Client: The target is a HIT family protein: MINIHMSDCLFCKIVEGKIPARCVYNDDTVMAFLDIQPVSRGHLLIIPKRHSADLLDMNAEDLQCVFVAVQSIGRAVELTTGADGFNLIVNKGEAAGQVIFHTHIHIIPRFIGDGLRHWPKIEIEDEQLDELAIRIKDSLK

The starting minibinder is: GYTYTAYDANYTAYAFAEIHVELFEKLLEAIKGDEDVAEERAYLKEELEFYREKYEEAKDYLENN

In silico complex, binder last:
């Protein structure tokens, strides 16, 4: 279904300067730029410059650099926007809303009373939770 | 430093919208006729319409500037 090549990647083109973006952070490994369809004032994306399709494809060095940058950029965004906090969101896969298959982290500034809603909770039995915990632990082995 | 222009914004919006439209069209086709996902289908249709509008807005700007 999804077949992304690096030469067709919108975010690779932004990194290469072929597609313009409102860049707010740029180092050897990481780039950040404002989202063009923001859900809140200051909504931005942080991406590794090296192409990876999603979070699970990233190498450890890029992961470290990206999350170090998240701290700096998040602090700057809160200071600039006056936000009361922010969500850090990484969508992996189409079911989670990933449309561009180049790993990117959203910073979505939050303001008390902003009307942005959280996901609803489900009902699940304790026995099902116990079973899930065992199965997930087994898959990490 | 160069200034981010209205042309730059529309160029990016056009490319961004194009990718979203293409994906949402494929997703809607993939679930065509599936009755178990009506809420998801409605969501995808709303997103598709939103990005189709953004696509046309950006296209019109780029053709006239």
């Amino acid at each position: 279904m999804i077949n992304i090549h690096m030469s067709d990647c919108l975010f690779c083109k932004i990194v290469e300067g072929k597609i313009p973006a409102r860049c707010v952070y740029n180092d050897d490994t990481v780039m950040a730029f404002l989202d063009i369809q923001p859900v809140s004032r200051g909504h931005l994306l942080i991406i590794p410059k090296r192409h990876s399709a999603d979070l699970l494809d990233m190498n450890a060095e890029d992961l470290q650099c990206v999350f170090v940058a998240v701290q700096s950029i998040g602090r700057a965004v809160e200071l600039t926007t006056g936000a009361d906090g922010f969500n850090l969101i990484v969508n992996k896969g189409e079911a989670a809303g990933q449309v561009i298959f180049h790993t990117h982290i959203h910073i979505i500034p939050r303001f008390i009373g902003d009307g942005l809603r959280h996901w609803p909770k489900i009902e699940i039995e304790d026995e099902q939770l116990d079973e899930l915990a065992i199965r997930i632990k087994d898959s990490l082995k | 430093g160069y200034t981010y222009t209205a042309y730059d914004a529309n160029y990016t919006a056009y490319a961004f919208a194009e990718i979203h439209v293409e994906l949402f069209e494929k997703l809607l086709e993939a679930i065509k006729g599936d009755e178990d996902v009506a809420e998801e289908r409605a969501y995808l249709k709303e997103e598709l319409e939103f990005y189709r509008e953004k696509y046309e807005e950006a296209k019109d700007y780029l053709e006239n500037n």

Consultant: Every structure and effect on binding here is computed from a model's view of the interface, not measured.

Client: What does I19L do in the binder's first helix?

Consultant: The starting design has no reliable pose, so its contacts at I19 are unknown. The mutation is predicted to diminish binding and is dropped. Leucine only moves a branch along the side chain, and with this variant also unplaced, no contacts explain the loss.

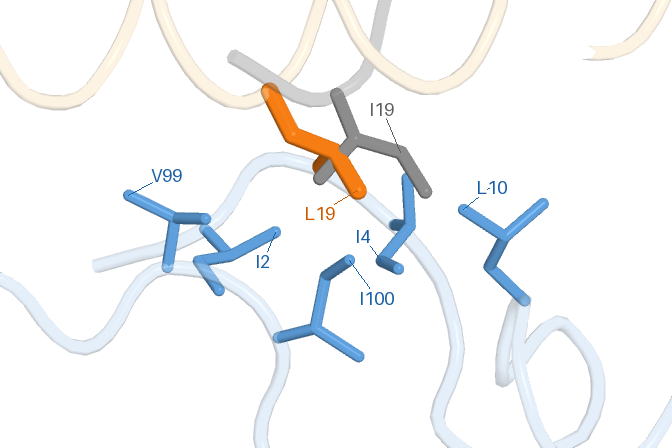
Binder mutation I19L near target L10, V99 and I100, with the old side chain gray, the new one orange and target residues blue. Throughout, dashed lines are the polar contacts of just the one model drawn; some don't hold up in repeat predictions, and the text doesn't count them.

Client: And L23I, one turn along?

Consultant: Binder L23 likewise has no known partners at the start. Computed binding stays about level, so the starting design remains the running best. The isoleucine rests against target I2 and V99, but those hydrophobic contacts bring no clear advantage.

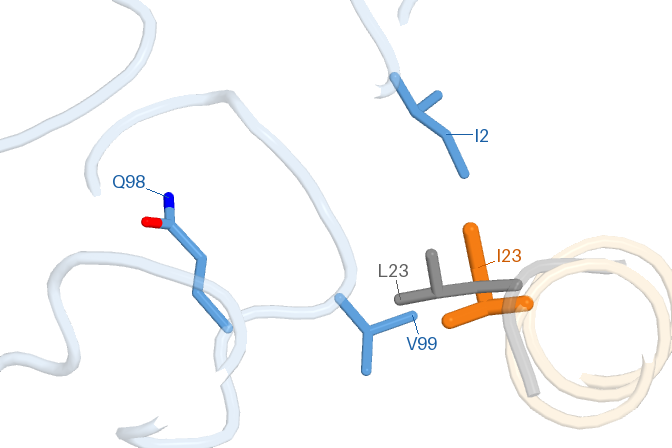
L23I beside target I2, Q98 and V99.

Client: What about A13M, in the same helix?

Consultant: Again, the old residue's contacts cannot be assigned. This variant is expected to be a stronger binder and becomes the running best. M13 lies against target I36 and Q37, probably because its long, flexible side chain reaches surface that alanine's methyl cannot.

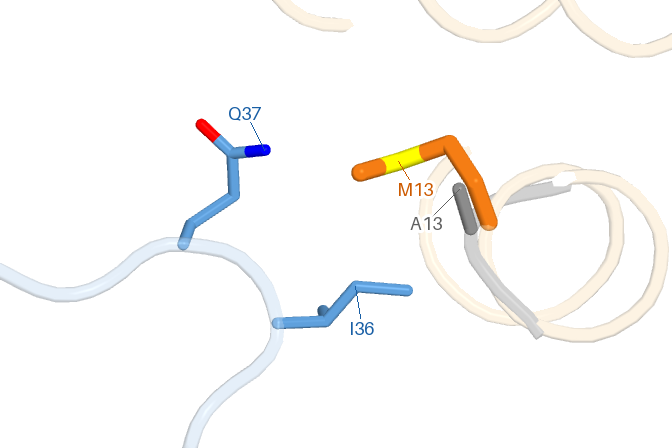
A13M with target I36 and Q37.

Client: With M13 in place, how does A9V+T12N fare?

Consultant: Binder A9 grazes target R22 and I36, while T12 contacts target I19 and I36 and hydrogen-bonds to the backbone of P20. Computed binding goes down sharply. The model no longer settles on a pose. Asparagine may be too polar for those isoleucines, or valine may suit the helix poorly, but the effects cannot be separated.

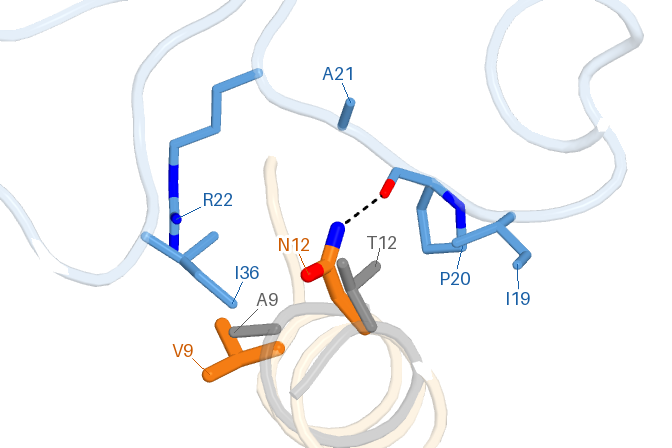
A9V+T12N among target I19, P20, R22 and I36.

Client: What happens with Y4W+H20S?

Consultant: Y4, in a binder loop, lies along target P20, A21 and R22, and H20 in the first helix meets target V99. The pair is expected to make a weaker binder. Its placement is uncertain, and either tryptophan's bulk or serine's short reach could be responsible.

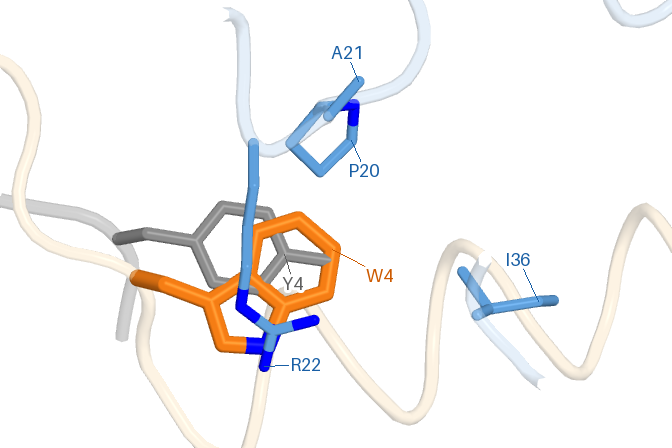
Y4W near target P20, A21 and R22.

Client: And D8V?

Consultant: D8, early in the binder's first helix, leans on target P20. Valine is predicted to diminish binding greatly, leaving no dependable pose. That contact alone doesn't explain it, though aspartate often stabilizes the start of a helix, whereas beta-branched valine tends to disfavor helices.

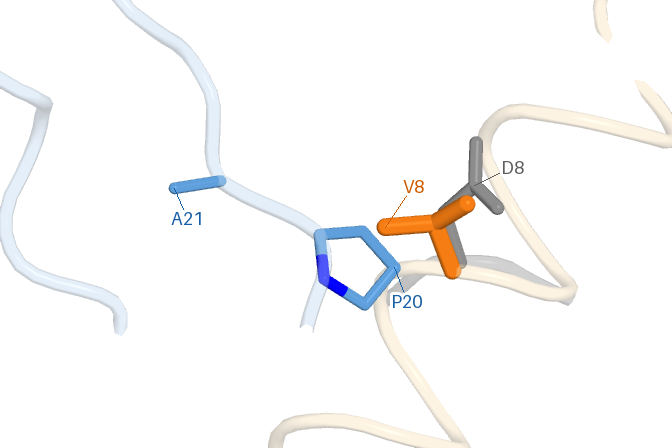
D8V laid onto the earlier design's pose, beside target P20 and A21.

Client: What does H20D do?

Consultant: It replaces the binder histidine that sits against target V99. This variant is expected to be a far weaker binder, and it cannot be placed reliably. A short, charged side chain is probably a poor substitute for a ring covering a hydrophobic residue.

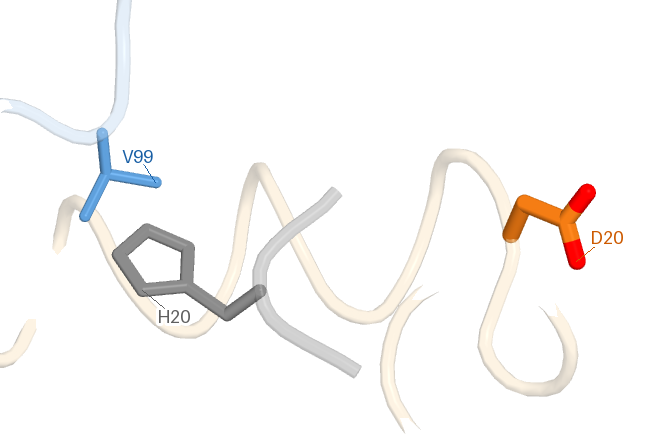
H20D superimposed on the earlier design's pose, with target V99.

Client: How about L27Y, farther down that helix?

Consultant: Binder L27 only brushes target E94. Predicted binding is essentially unchanged, so leucine stays. Tyrosine makes fuller contact with E94, but extra bulk against an acidic side chain apparently adds little.

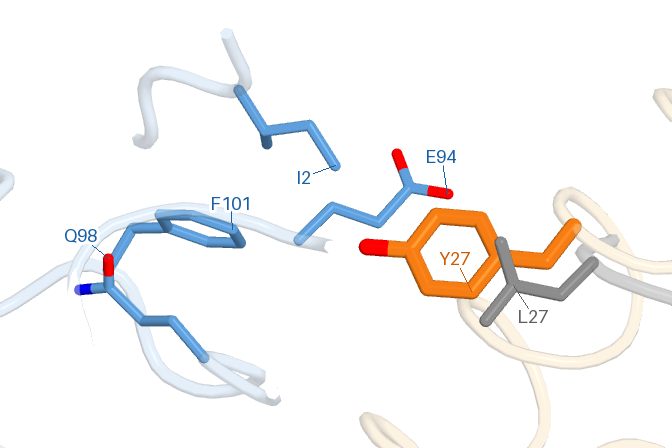
L27Y with target E94, Q98 and F101.

Client: What comes of A9E?

Consultant: Binder A9 has just glancing contact with target R22 and I36. Glutamate is predicted to boost binding and joins M13 in the running best. It forms a salt bridge with R22 and rests on I36, so complementary charge and longer reach likely account for the gain.

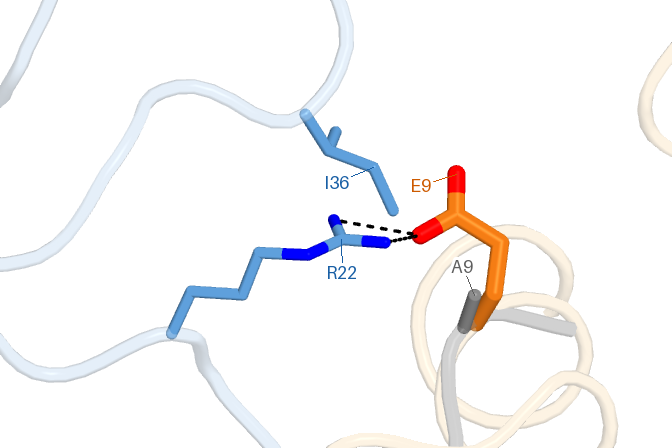
A9E next to target R22 and I36.

Client: And F16Y on that design?

Consultant: F16, midway along the binder's first helix, nestles among target L10, I36 and I100. Computed binding goes down steeply, and no convincing pose remains. Burying a hydroxyl among these hydrophobic residues may be costly in this design, although that is a tentative reading.

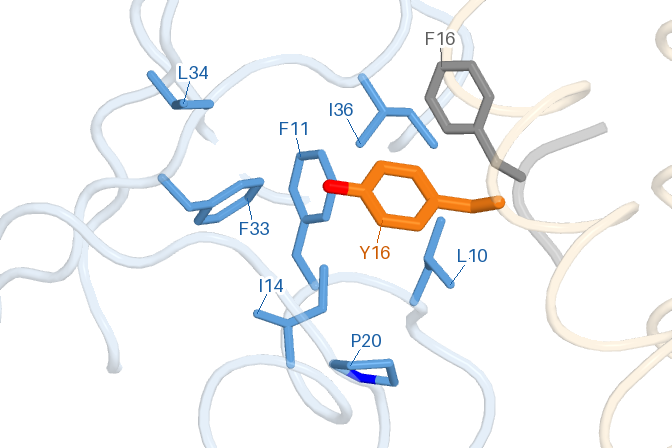
F16Y amid target L10, F11, L34 and I36.

Client: What about H20A?

Consultant: This removes the binder ring that touches target V99. The result is expected to be a much weaker binder, with no clear placement. Since alanine is uncharged and favors helices, losing histidine itself looks like the common problem, consistent with the aspartate and serine variants.

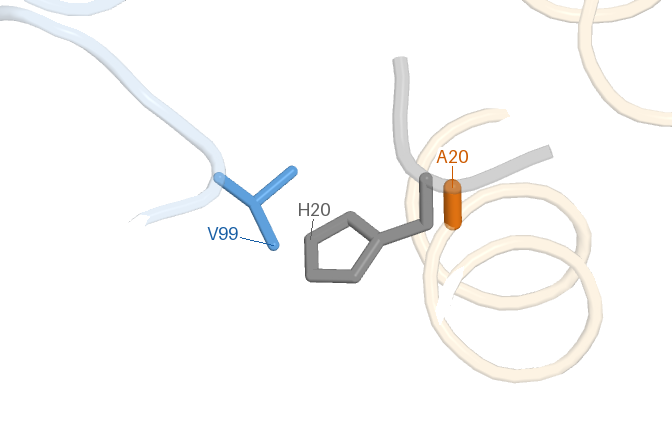
H20A opposite target V99.

Client: How does A30K do?

Consultant: A30, near the end of the binder's first helix, has no consistent target partner. Computed binding goes up, and K30 is carried forward with E9 and M13. The lysine makes a salt bridge to target E94, plausibly extending the interface across a gap too wide for alanine.

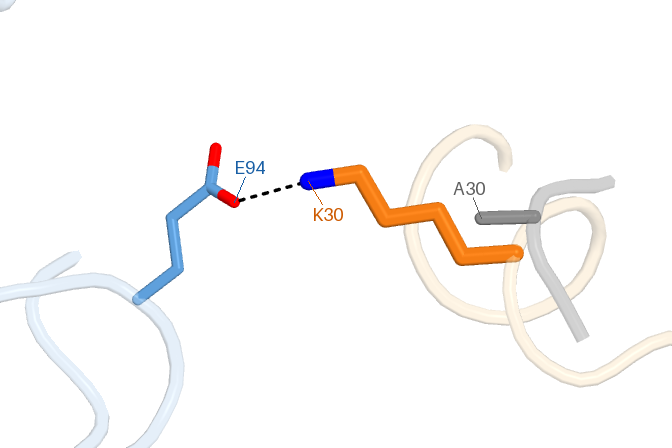
A30K and target E94.

Client: What does F16Y do with K30 present?

Consultant: Binder F16 here contacts target L10, I36, Q37 and I100. This time predicted binding hardly moves, and phenylalanine is retained. Tyrosine keeps the same partners. Perhaps the added salt bridge steadies the complex enough to tolerate the hydroxyl, since a mutation's effect can depend on its background.

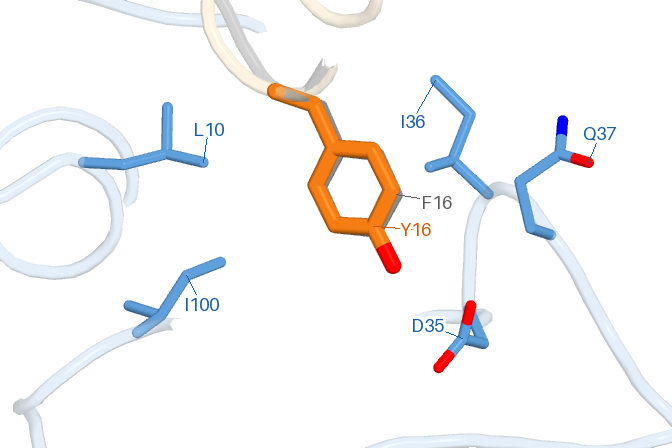
F16Y surrounded by target L10, I36, Q37 and I100.

Client: And T12Y?

Consultant: Binder T12 touches target I19 and I36 and hydrogen-bonds to the P20 backbone. The variant is expected to bind about as well, so the running best stands. Tyrosine loses that bond but spreads over target I14, I19, A21 and I36, suggesting that broader packing compensates.

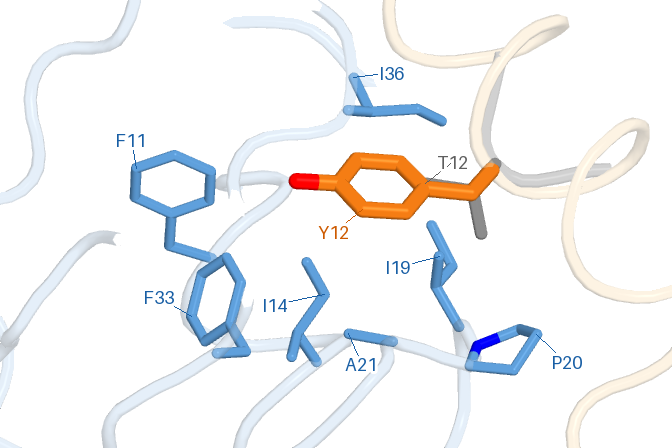
T12Y among target I14, I19, A21 and I36.

Client: What is the effect of Y11Q+M13T?

Consultant: In the binder's first helix, Y11 covers target I19 and P20, and M13 meets target I36 and Q37. Together the mutations are predicted to diminish binding severely. The pose becomes uncertain. Both introduce smaller, more polar side chains beside largely hydrophobic surface, so either could contribute.

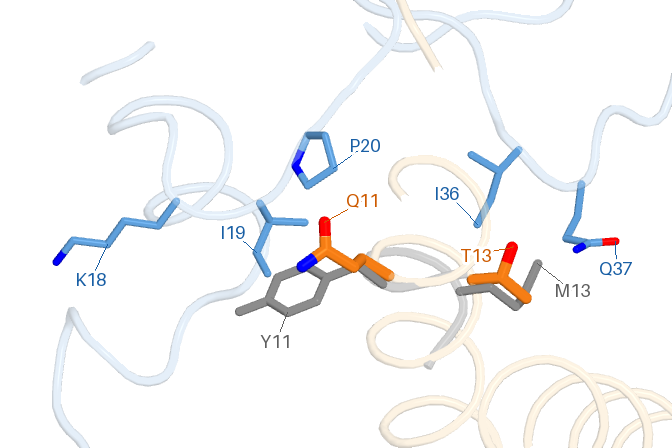
Y11Q+M13T with target I19, P20, I36 and Q37.

Client: How about F16V+F50L?

Consultant: Binder F16 sits among target L10, I36, Q37 and I100, while F50 reaches Q37 from the binder's second helix. Computed binding goes far down, and the model offers no trustworthy pose. Removing both rings probably leaves packing gaps, though neither mutation is isolated.

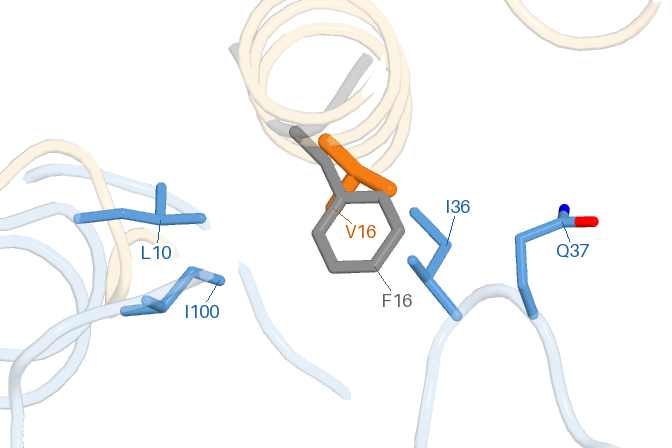
F16V overlaid on the earlier design's pose, with target L10, I36, Q37 and I100.

Client: And Y11V+L23Y?

Consultant: Binder Y11 rests on target I19 and P20, and L23 on target E94 and V99. This pair is predicted to boost binding and enters the running best. V11 keeps only P20, and binder M13 loses target Q37. Y23, however, contacts target E94, G97 and V99 and hydrogen-bonds to the E94 backbone. That may outweigh the lost packing, but neither mutation can be credited alone.

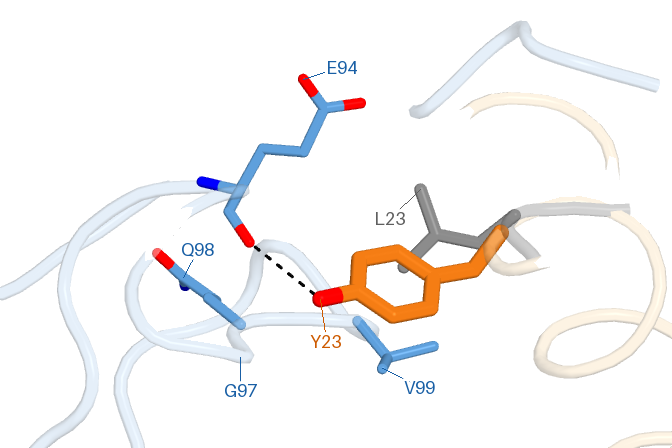
L23Y alongside target E94, G97 and V99.

Client: Which design is best overall?

Consultant: The one carrying A9E+Y11V+A13M+L23Y+A30K, which has a confidently modelled interface and is expected to be a far stronger binder than the start: GYTYTAYDENVTMYAFAEIHVEYFEKLLEKIKGDEDVAEERAYLKEELEFYREKYEEAKDYLENN

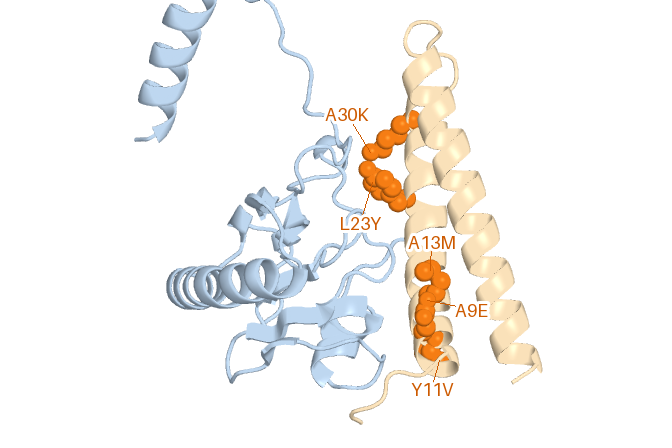
The final complex, with the target pale blue, the binder pale orange and side chains that differ from the start as orange spheres.

Client: So what does this target want from a binder?

Consultant: The predictions favor a helix with a mostly hydrophobic center and complementary charges on either side. Centrally, they favor phenylalanine at binder position 16 against target L10, I36 and I100, methionine at 13 against I36, and histidine at 20 over V99. Position 12 accepts either threonine's hydrogen bond or tyrosine's wider packing.

On the flanks, they favor an acid at binder position 9 for target R22 and a lysine at 30 for target E94, which also pairs with binder K26. Tyrosine at 23, reaching the E94 backbone, is favored together with valine at 11. Binder Y4 and D8 cover target P20, while binder I19 and F50 meet target L10 and Q37, respectively.

The predictions argue against small replacements for binder H20, valine at 8 and leucine at 19, and tyrosine at 16 is neutral at best. Less certainly, because the mutations come in pairs, they discourage smaller polar residues at 11 and 13, A9V+T12N, and removing the rings at 16 and 50.